Biochemist: Which surface of the target does the binder cover? These are the starting sequences.

Target, a YbjN domain-containing protein from Pseudanabaena sp. SR411: MIRFFEEDGWYHKPFKNIHAIRLPFKGATADWACIAQVQEENRLFVFYSVCPVKTTPENRLAVSEFIMLANYGMLIGNFEMDMSDGEIRFKTSVGLGQLDWSDELAKVAVYTNVFSMNQYLSGLLKVMGGDILPRNAVDIAEIGNDESDS

Binder, a nanobody: QVQLVESGGGLVQAGGSLRLSCAVSGRTPNIFGFGWFRQAPGKEREFVAGILLIGGKTYVADSAKGRFTISRDNAKNSVYLQMDSLKPEDTALYYCAAGLVIDEETLRRPESYSYWGQGTQVTVSS

Here is the predicted structure of the unmutated complex.
Amino acid sequence: MIRFFEEDGWYHKPFKNIHAIRLPFKGATADWACIAQVQEENRLFVFYSVCPVKTTPENRLAVSEFIMLANYGMLIGNFEMDMSDGEIRFKTSVGLGQLDWSDELAKVAVYTNVFSMNQYLSGLLKVMGGDILPRNAVDIAEIGNDESDS
Amino acid sequence: QVQLVESGGGLVQAGGSLRLSCAVSGRTPNIFGFGWFRQAPGKEREFVAGILLIGGKTYVADSAKGRFTISRDNAKNSVYLQMDSLKPEDTALYYCAAGLVIDEETLRRPESYSYWGQGTQVTVSS
């Protein structure tokens, strides 16, 4: 687990039995920060993609609708919003239980996360800007997921 | 959720061609690739061809290399398998699948796919 991130030049800092590292990701629409967390006593791995723009009170309801529409049907991960400051994250998490750690588990959780954020980020930002209705933004994000759509 | 419906199967003579179609409908959250798999009687389901949506890369099983091509038509929301130079050993039930595939390794594994079509039969006669 930690070796996987260290081999890519990542760092982490401990916090009350939590090992967390911050890393950048370059997306198609925008760049964003990611957070990888290991909670060894709870045997959890959690990965976050942090939206580069926070909601405002004025757009928070529309963004909440977008999030609920996008989340429904996801097999792994979900968007969440901190209602106190408007921060949006995409979260994937793995409960290890009695399973041994594997780089495969991390790879799936990490890449599913960043691919999902990449899929929806353009629509999310347009909803924030008031440019598109939430339902239409989800439809476009899922249709536009195909990079060969000519 | 996502629904996948295959068509285009049938009976064809050895050396012939078929084009399989997979119509994709519904929402596609967490869908990052499509694959074609086949299953002959008494055998396990095996990878035939796949496409990663991020980057657009395609992969074909060694047994079908140079003969089969996978493609996607976004406007028709469909995935295709063009099968040329067909052989009797290509006889199988062909399935379209969609799922959380992130690289070539996961694209080739049936366990990476959460949505499957009903299958379309391809029979190649000598």

Structural biologist: It covers a largely helical surface, including the stretch from E104 to Y120, along with a loop around M74 and L75. Numbering is sequential along each chain, without an antibody scheme. All structures and outcomes here come from comparing computed models, not from measurement.

Biochemist: What does the variant I31L+F32Y+E105V do?

Structural biologist: It ranks far worse than the start. In CDR1, I31 originally makes a backbone hydrogen bond to target N145, and F32 rests against target T112, F115 and S116. CDR3's E105 sits near the like-charged target E104. The variant cannot be placed reliably, so no single change can be blamed.

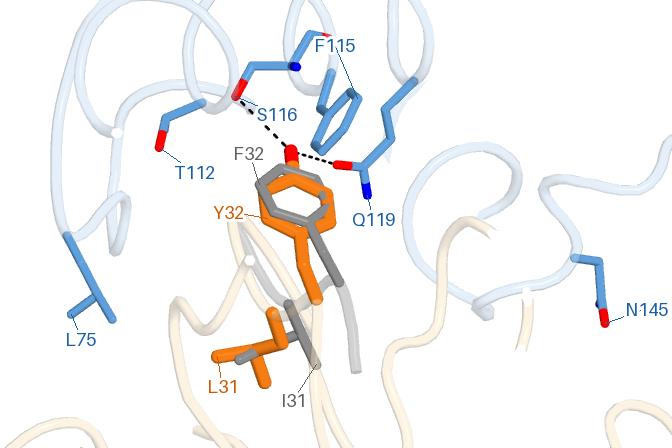
F32Y and I31L near target T112, F115, S116 and N145, with old side chains gray, new ones orange and target residues blue. Here and below, any dashes link polar atoms that lie close in one sampled model; some don't hold up in repeat predictions, and the text doesn't count them.

Biochemist: How about P29I+N30Q+I102V?

Structural biologist: It ranks about the same, and the start stays. The binder sits differently, though. In CDR1, residue 29 leaves target G73 and M74, while residue 30 trades hydrogen bonds to L75, I76 and S116 for contact with F115. CDR3's residue 102 keeps only target V108.

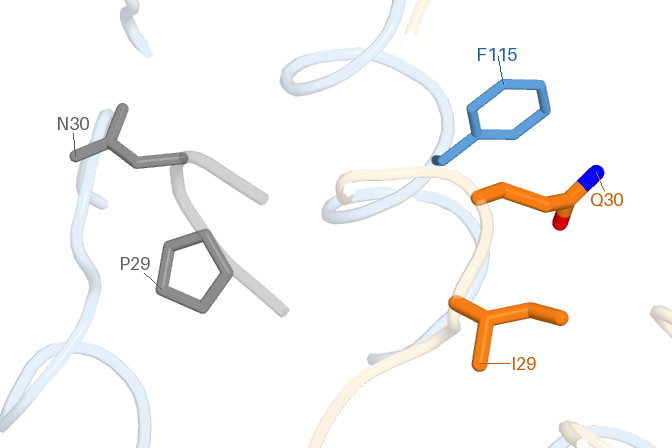
N30Q and P29I with target F115, the old binder laid onto the new pose.

Biochemist: And T106R+S114Q, both in CDR3?

Structural biologist: Predicted affinity is higher, making this the current lead. T106 only grazes target E104, whereas arginine forms a salt bridge with it, despite the positive K107 nearby. Glutamine lies against target L75, which serine scarcely reaches. Longer side chains may help at either site.

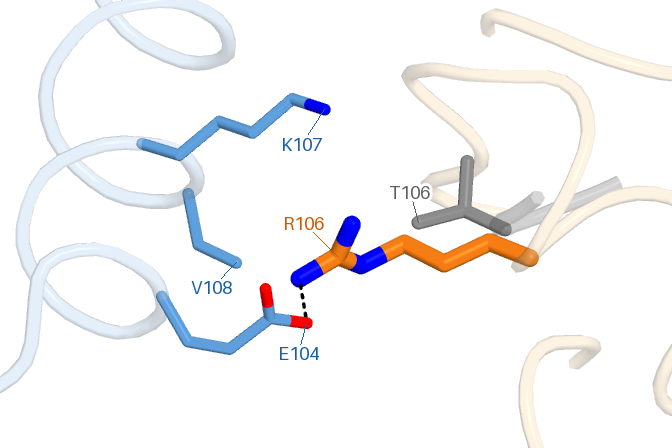
T106R beside target E104, K107 and V108.

Biochemist: What happens with I102V alone?

Structural biologist: It ranks worse than the current lead. Isoleucine touches target K107, V108, Y111 and F115; valine, one carbon smaller, keeps just the aromatic residues. Binder D103 also comes near the like-charged target E104. The extra carbon probably helps fill this hydrophobic patch.

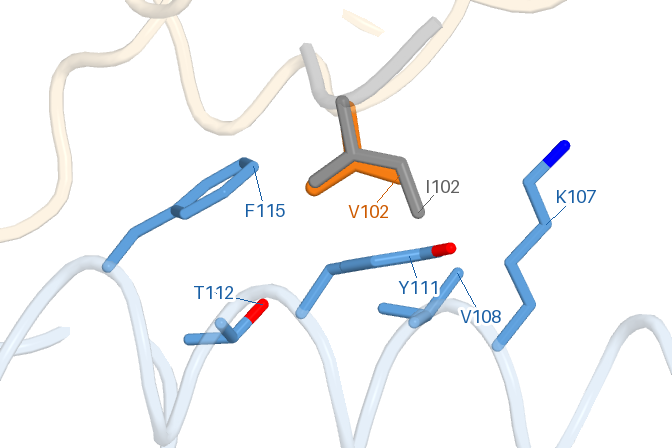
I102V among target K107, V108, Y111 and F115.

Biochemist: What about R27T+G56N+R106N?

Structural biologist: This is predicted to diminish binding greatly, leaving no dependable placement. CDR1's R27 normally hydrogen-bonds to the target backbone at L69, A70 and Y72 and forms a salt bridge with E142. Threonine lacks that reach and charge, and N106 cannot keep the salt bridge to target E104. CDR2's G56 has no lasting contact to lose. Either missing arginine could matter.

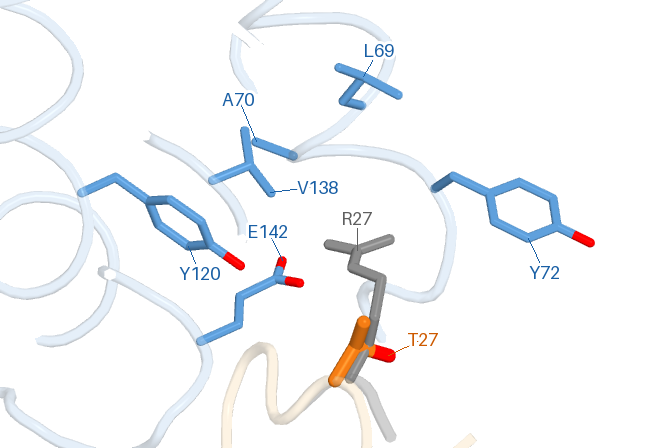
R27T near target L69, A70, Y72 and E142.

Biochemist: How does L52K+G56Y+D103W fare?

Structural biologist: Its predicted affinity is lower. In CDR2, residue 52 stays clear of the target, and Y56 merely brushes target D146 and D149. In CDR3, tryptophan replaces D103's salt bridge to target K107 with packing against K107 and V108. Binder R109 pairs with target E104 and binder Y115 settles against L75, but F32 loses target S116 and I102 loses K107. The added bulk may not repay these losses.

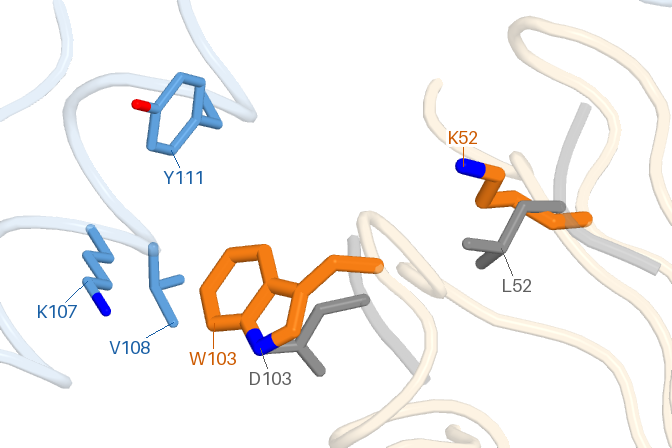
D103W and L52K, with target K107, V108 and Y111.

Biochemist: And G55F+D103I+R109P?

Structural biologist: That ranks far worse, with no trustworthy arrangement of the complex. Isoleucine cannot retain D103's salt bridge to target K107. Neither G55 in CDR2 nor R109 in CDR3 steadily touches the target in the current lead, but replacing glycine or introducing proline could distort a loop.

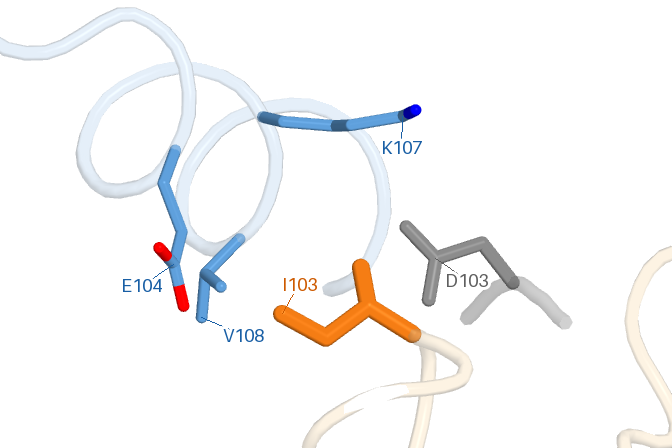
D103I beside target E104, K107 and V108.

Biochemist: What comes of R27S+G56W+I102R?

Structural biologist: Predicted affinity is much lower, and the binder's position is uncertain. Serine is too short for R27's network, arginine brings charge to I102's hydrophobic patch, and tryptophan adds bulk to CDR2. Any of these could contribute.

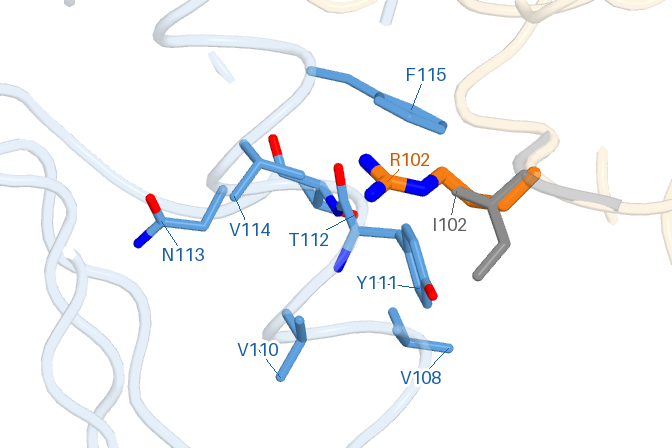
I102R near target V108, Y111 and F115, the variant laid onto the earlier design's pose.

Biochemist: How about F32L+I102V?

Structural biologist: The pair ranks far worse. The binder shifts: residue 32 keeps target T112 and F115 but loses S116, and residue 102 keeps only V108 and Y111. Binder N30 loses its hydrogen bond to S116, while binder V24 and T28 meet target I143. The drop exceeds that of I102V alone, suggesting that the ring at 32 helps seat the binder.

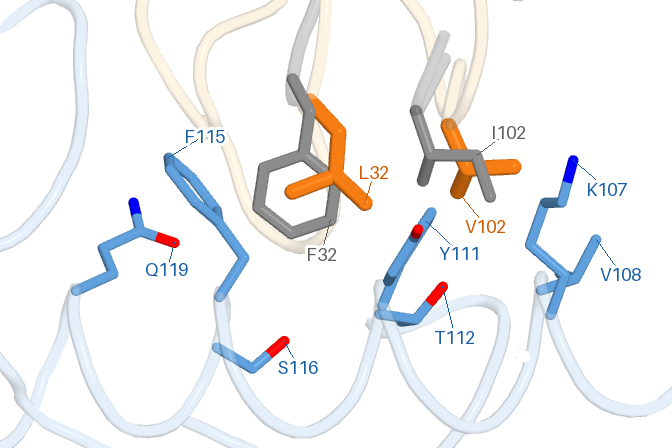
I102V and F32L against target V108, Y111, T112, F115 and S116.

Biochemist: What does I54L+R106K do?

Structural biologist: It is predicted to diminish binding sharply. Yet CDR2's residue 54 still touches target F115, and lysine keeps the salt bridge to target E104 without the close approach to K107. Binder I102 loses target Y111, but the contacts hardly explain so large a drop.

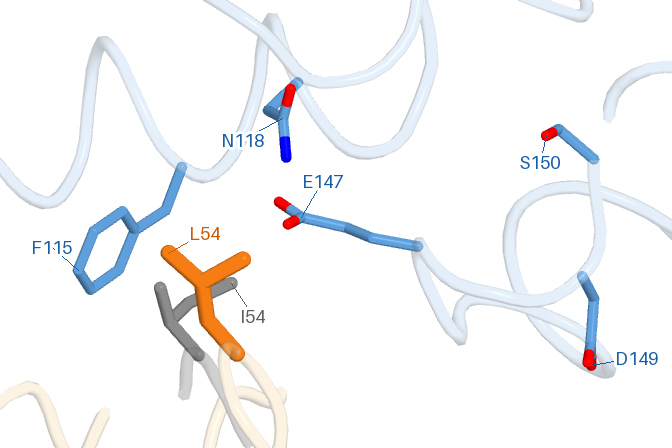
I54L near target F115 and N118.

Biochemist: And R27E by itself?

Structural biologist: It ranks far worse, and no convincing complex emerges. Glutamate cannot donate arginine's hydrogen bonds to the target's backbone carbonyls, and it would face E142 with the same charge. This change alone is enough to unsettle the modelled interface.

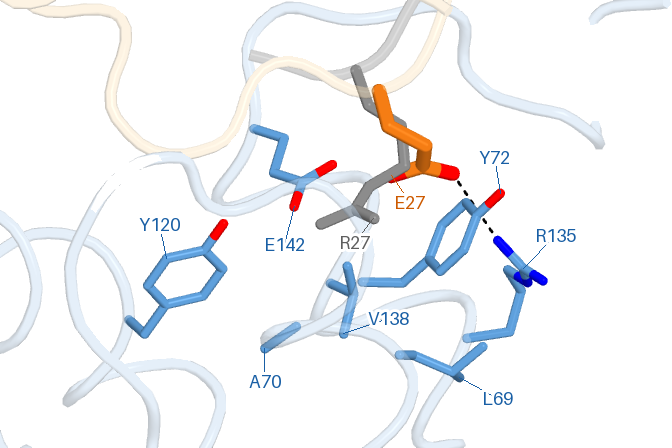
R27E near target L69, A70, Y72 and E142.

Biochemist: What about I54N+G55S+Y115F?

Structural biologist: This is predicted to boost binding and becomes the current lead, retaining T106R+S114Q. In CDR2, asparagine touches target F115 as isoleucine does, and residue 55 remains out of steady contact. The binder's own residue 115, in CDR3, still only skims target L75. The contacts don't reveal the source of the gain.

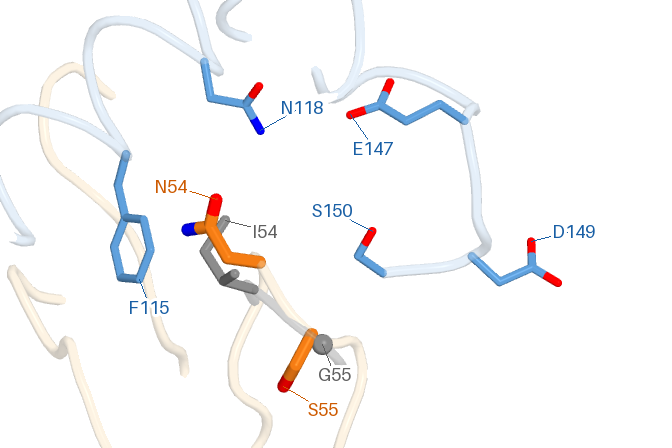
I54N and G55S near target F115 and N118.

Biochemist: How does R27F+G56E compare?

Structural biologist: It ranks worse. Phenylalanine lacks arginine's hydrogen bonds and salt bridge, only grazing target R135 and E142, while E56 finds no stable partner. Binder T28 loses backbone hydrogen bonds to target Q119 and E142, and F32 loses S116. R27 plausibly steadies its CDR1 neighbours.

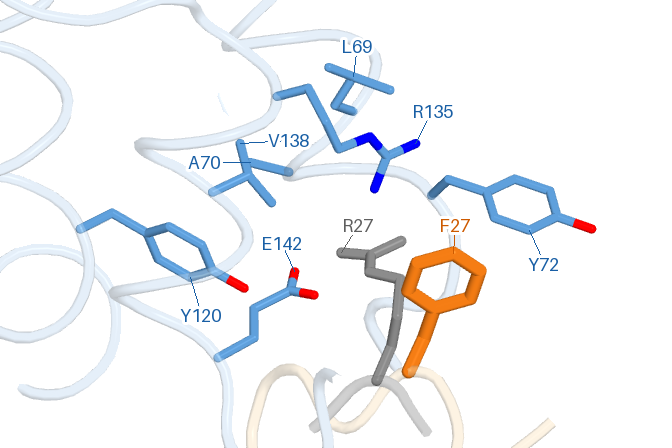
R27F near target Y72, R135 and E142.

Biochemist: And P29N?

Structural biologist: Predicted affinity is about unchanged, so it isn't kept. Proline lies against target G73 and M74; asparagine touches M74 and Y120 and hydrogen-bonds to the backbone of A70 and Y72. However, binder R27 loses its bond to Y72, and T28 its backbone bonds to Q119 and E142. Gains and losses seem to cancel.

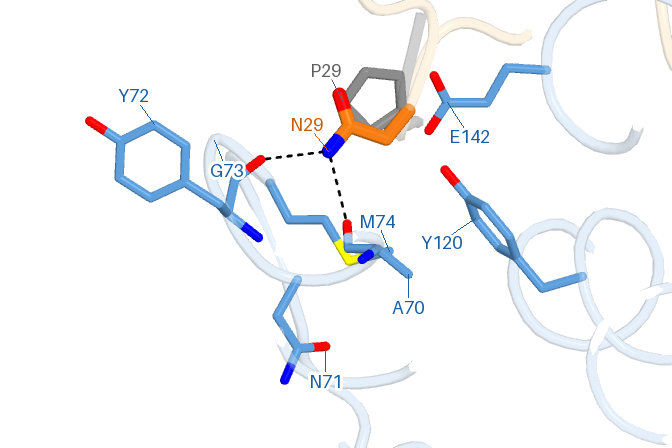
P29N among target A70, Y72, G73, M74 and Y120.

Biochemist: What happens with L53P+D103S?

Structural biologist: Predicted affinity is far lower, with the binder's placement unresolved. Serine gives up D103's salt bridge to target K107. L53 has no steady target contact, but proline there might bend CDR2, so the cause remains open.

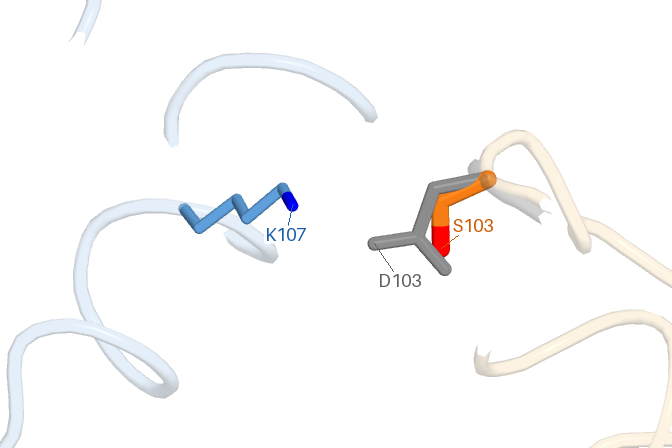
D103S beside target K107, the variant laid onto the earlier design's pose.

Biochemist: And N30Q on its own?

Structural biologist: It ranks better and becomes the current lead. Glutamine preserves asparagine's contact with target M74 and its hydrogen bonds to S116 and the L75 and I76 backbone, and its own backbone now bonds to Q119. Binder N54 gains a hydrogen bond to target N118, while P29 loses M74. The longer amide seems to suit this pose; its earlier, neutral showing involved other changes and a different pose.

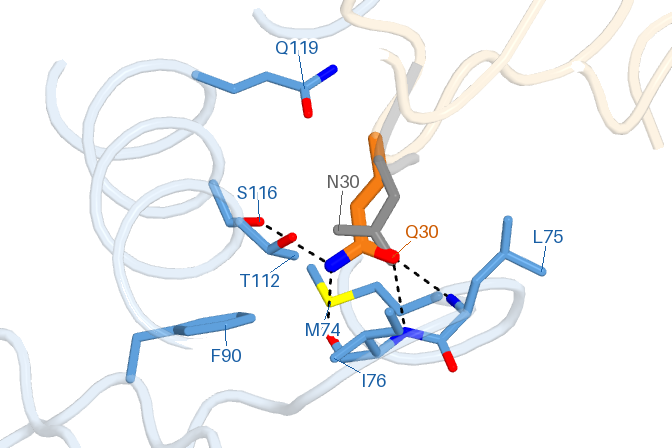
N30Q among target M74, L75, I76, S116 and Q119.

Biochemist: Which design is best overall?

Structural biologist: That one, carrying N30Q+I54N+G55S+T106R+S114Q+Y115F. It ranks far better than the start, with a confidently modelled interface.

Its sequence is: QVQLVESGGGLVQAGGSLRLSCAVSGRTPQIFGFGWFRQAPGKEREFVAGILLNSGKTYVADSAKGRFTISRDNAKNSVYLQMDSLKPEDTALYYCAAGLVIDEERLRRPESYQFWGQGTQVTVSS

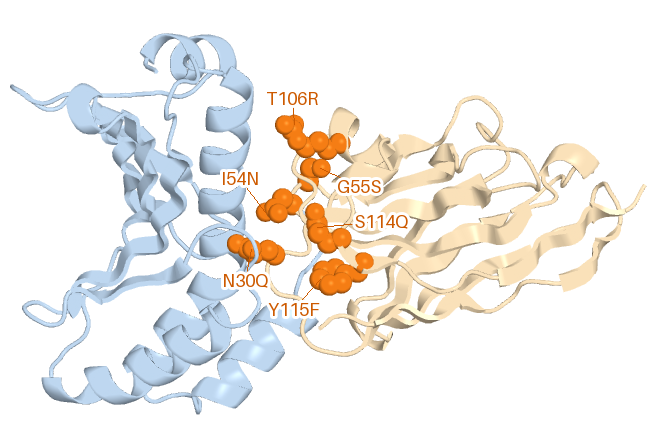
The whole final complex, with the target pale blue, the binder pale orange and side chains that differ from the start as orange spheres.

Biochemist: So what does this target want from a binder?

Structural biologist: In CDR1, the predictions favor arginine at 27 to engage target E142 and the backbone around A70, glutamine at 30 to bridge the L75 loop and S116, and probably phenylalanine at 32. Along the target helix from V108 to F115, they favor a hydrophobic side chain at binder 102, isoleucine over valine, with L100 resting against target L75, I76 and T112.

Beside that patch, they favor complementary charges: binder D103 facing K107, and R106 facing E104. Binder Q114 against L75 and N54 against F115 and N118 complete the interface. Support for these four comes only from combined changes.

They argue against reversing the charge at 27, shrinking 32 and 102 together, or assuming that similar side chains are interchangeable. Every variant lacking R27 or D103 ranks worse, and extra contacts are not predicted to help when they cost existing ones.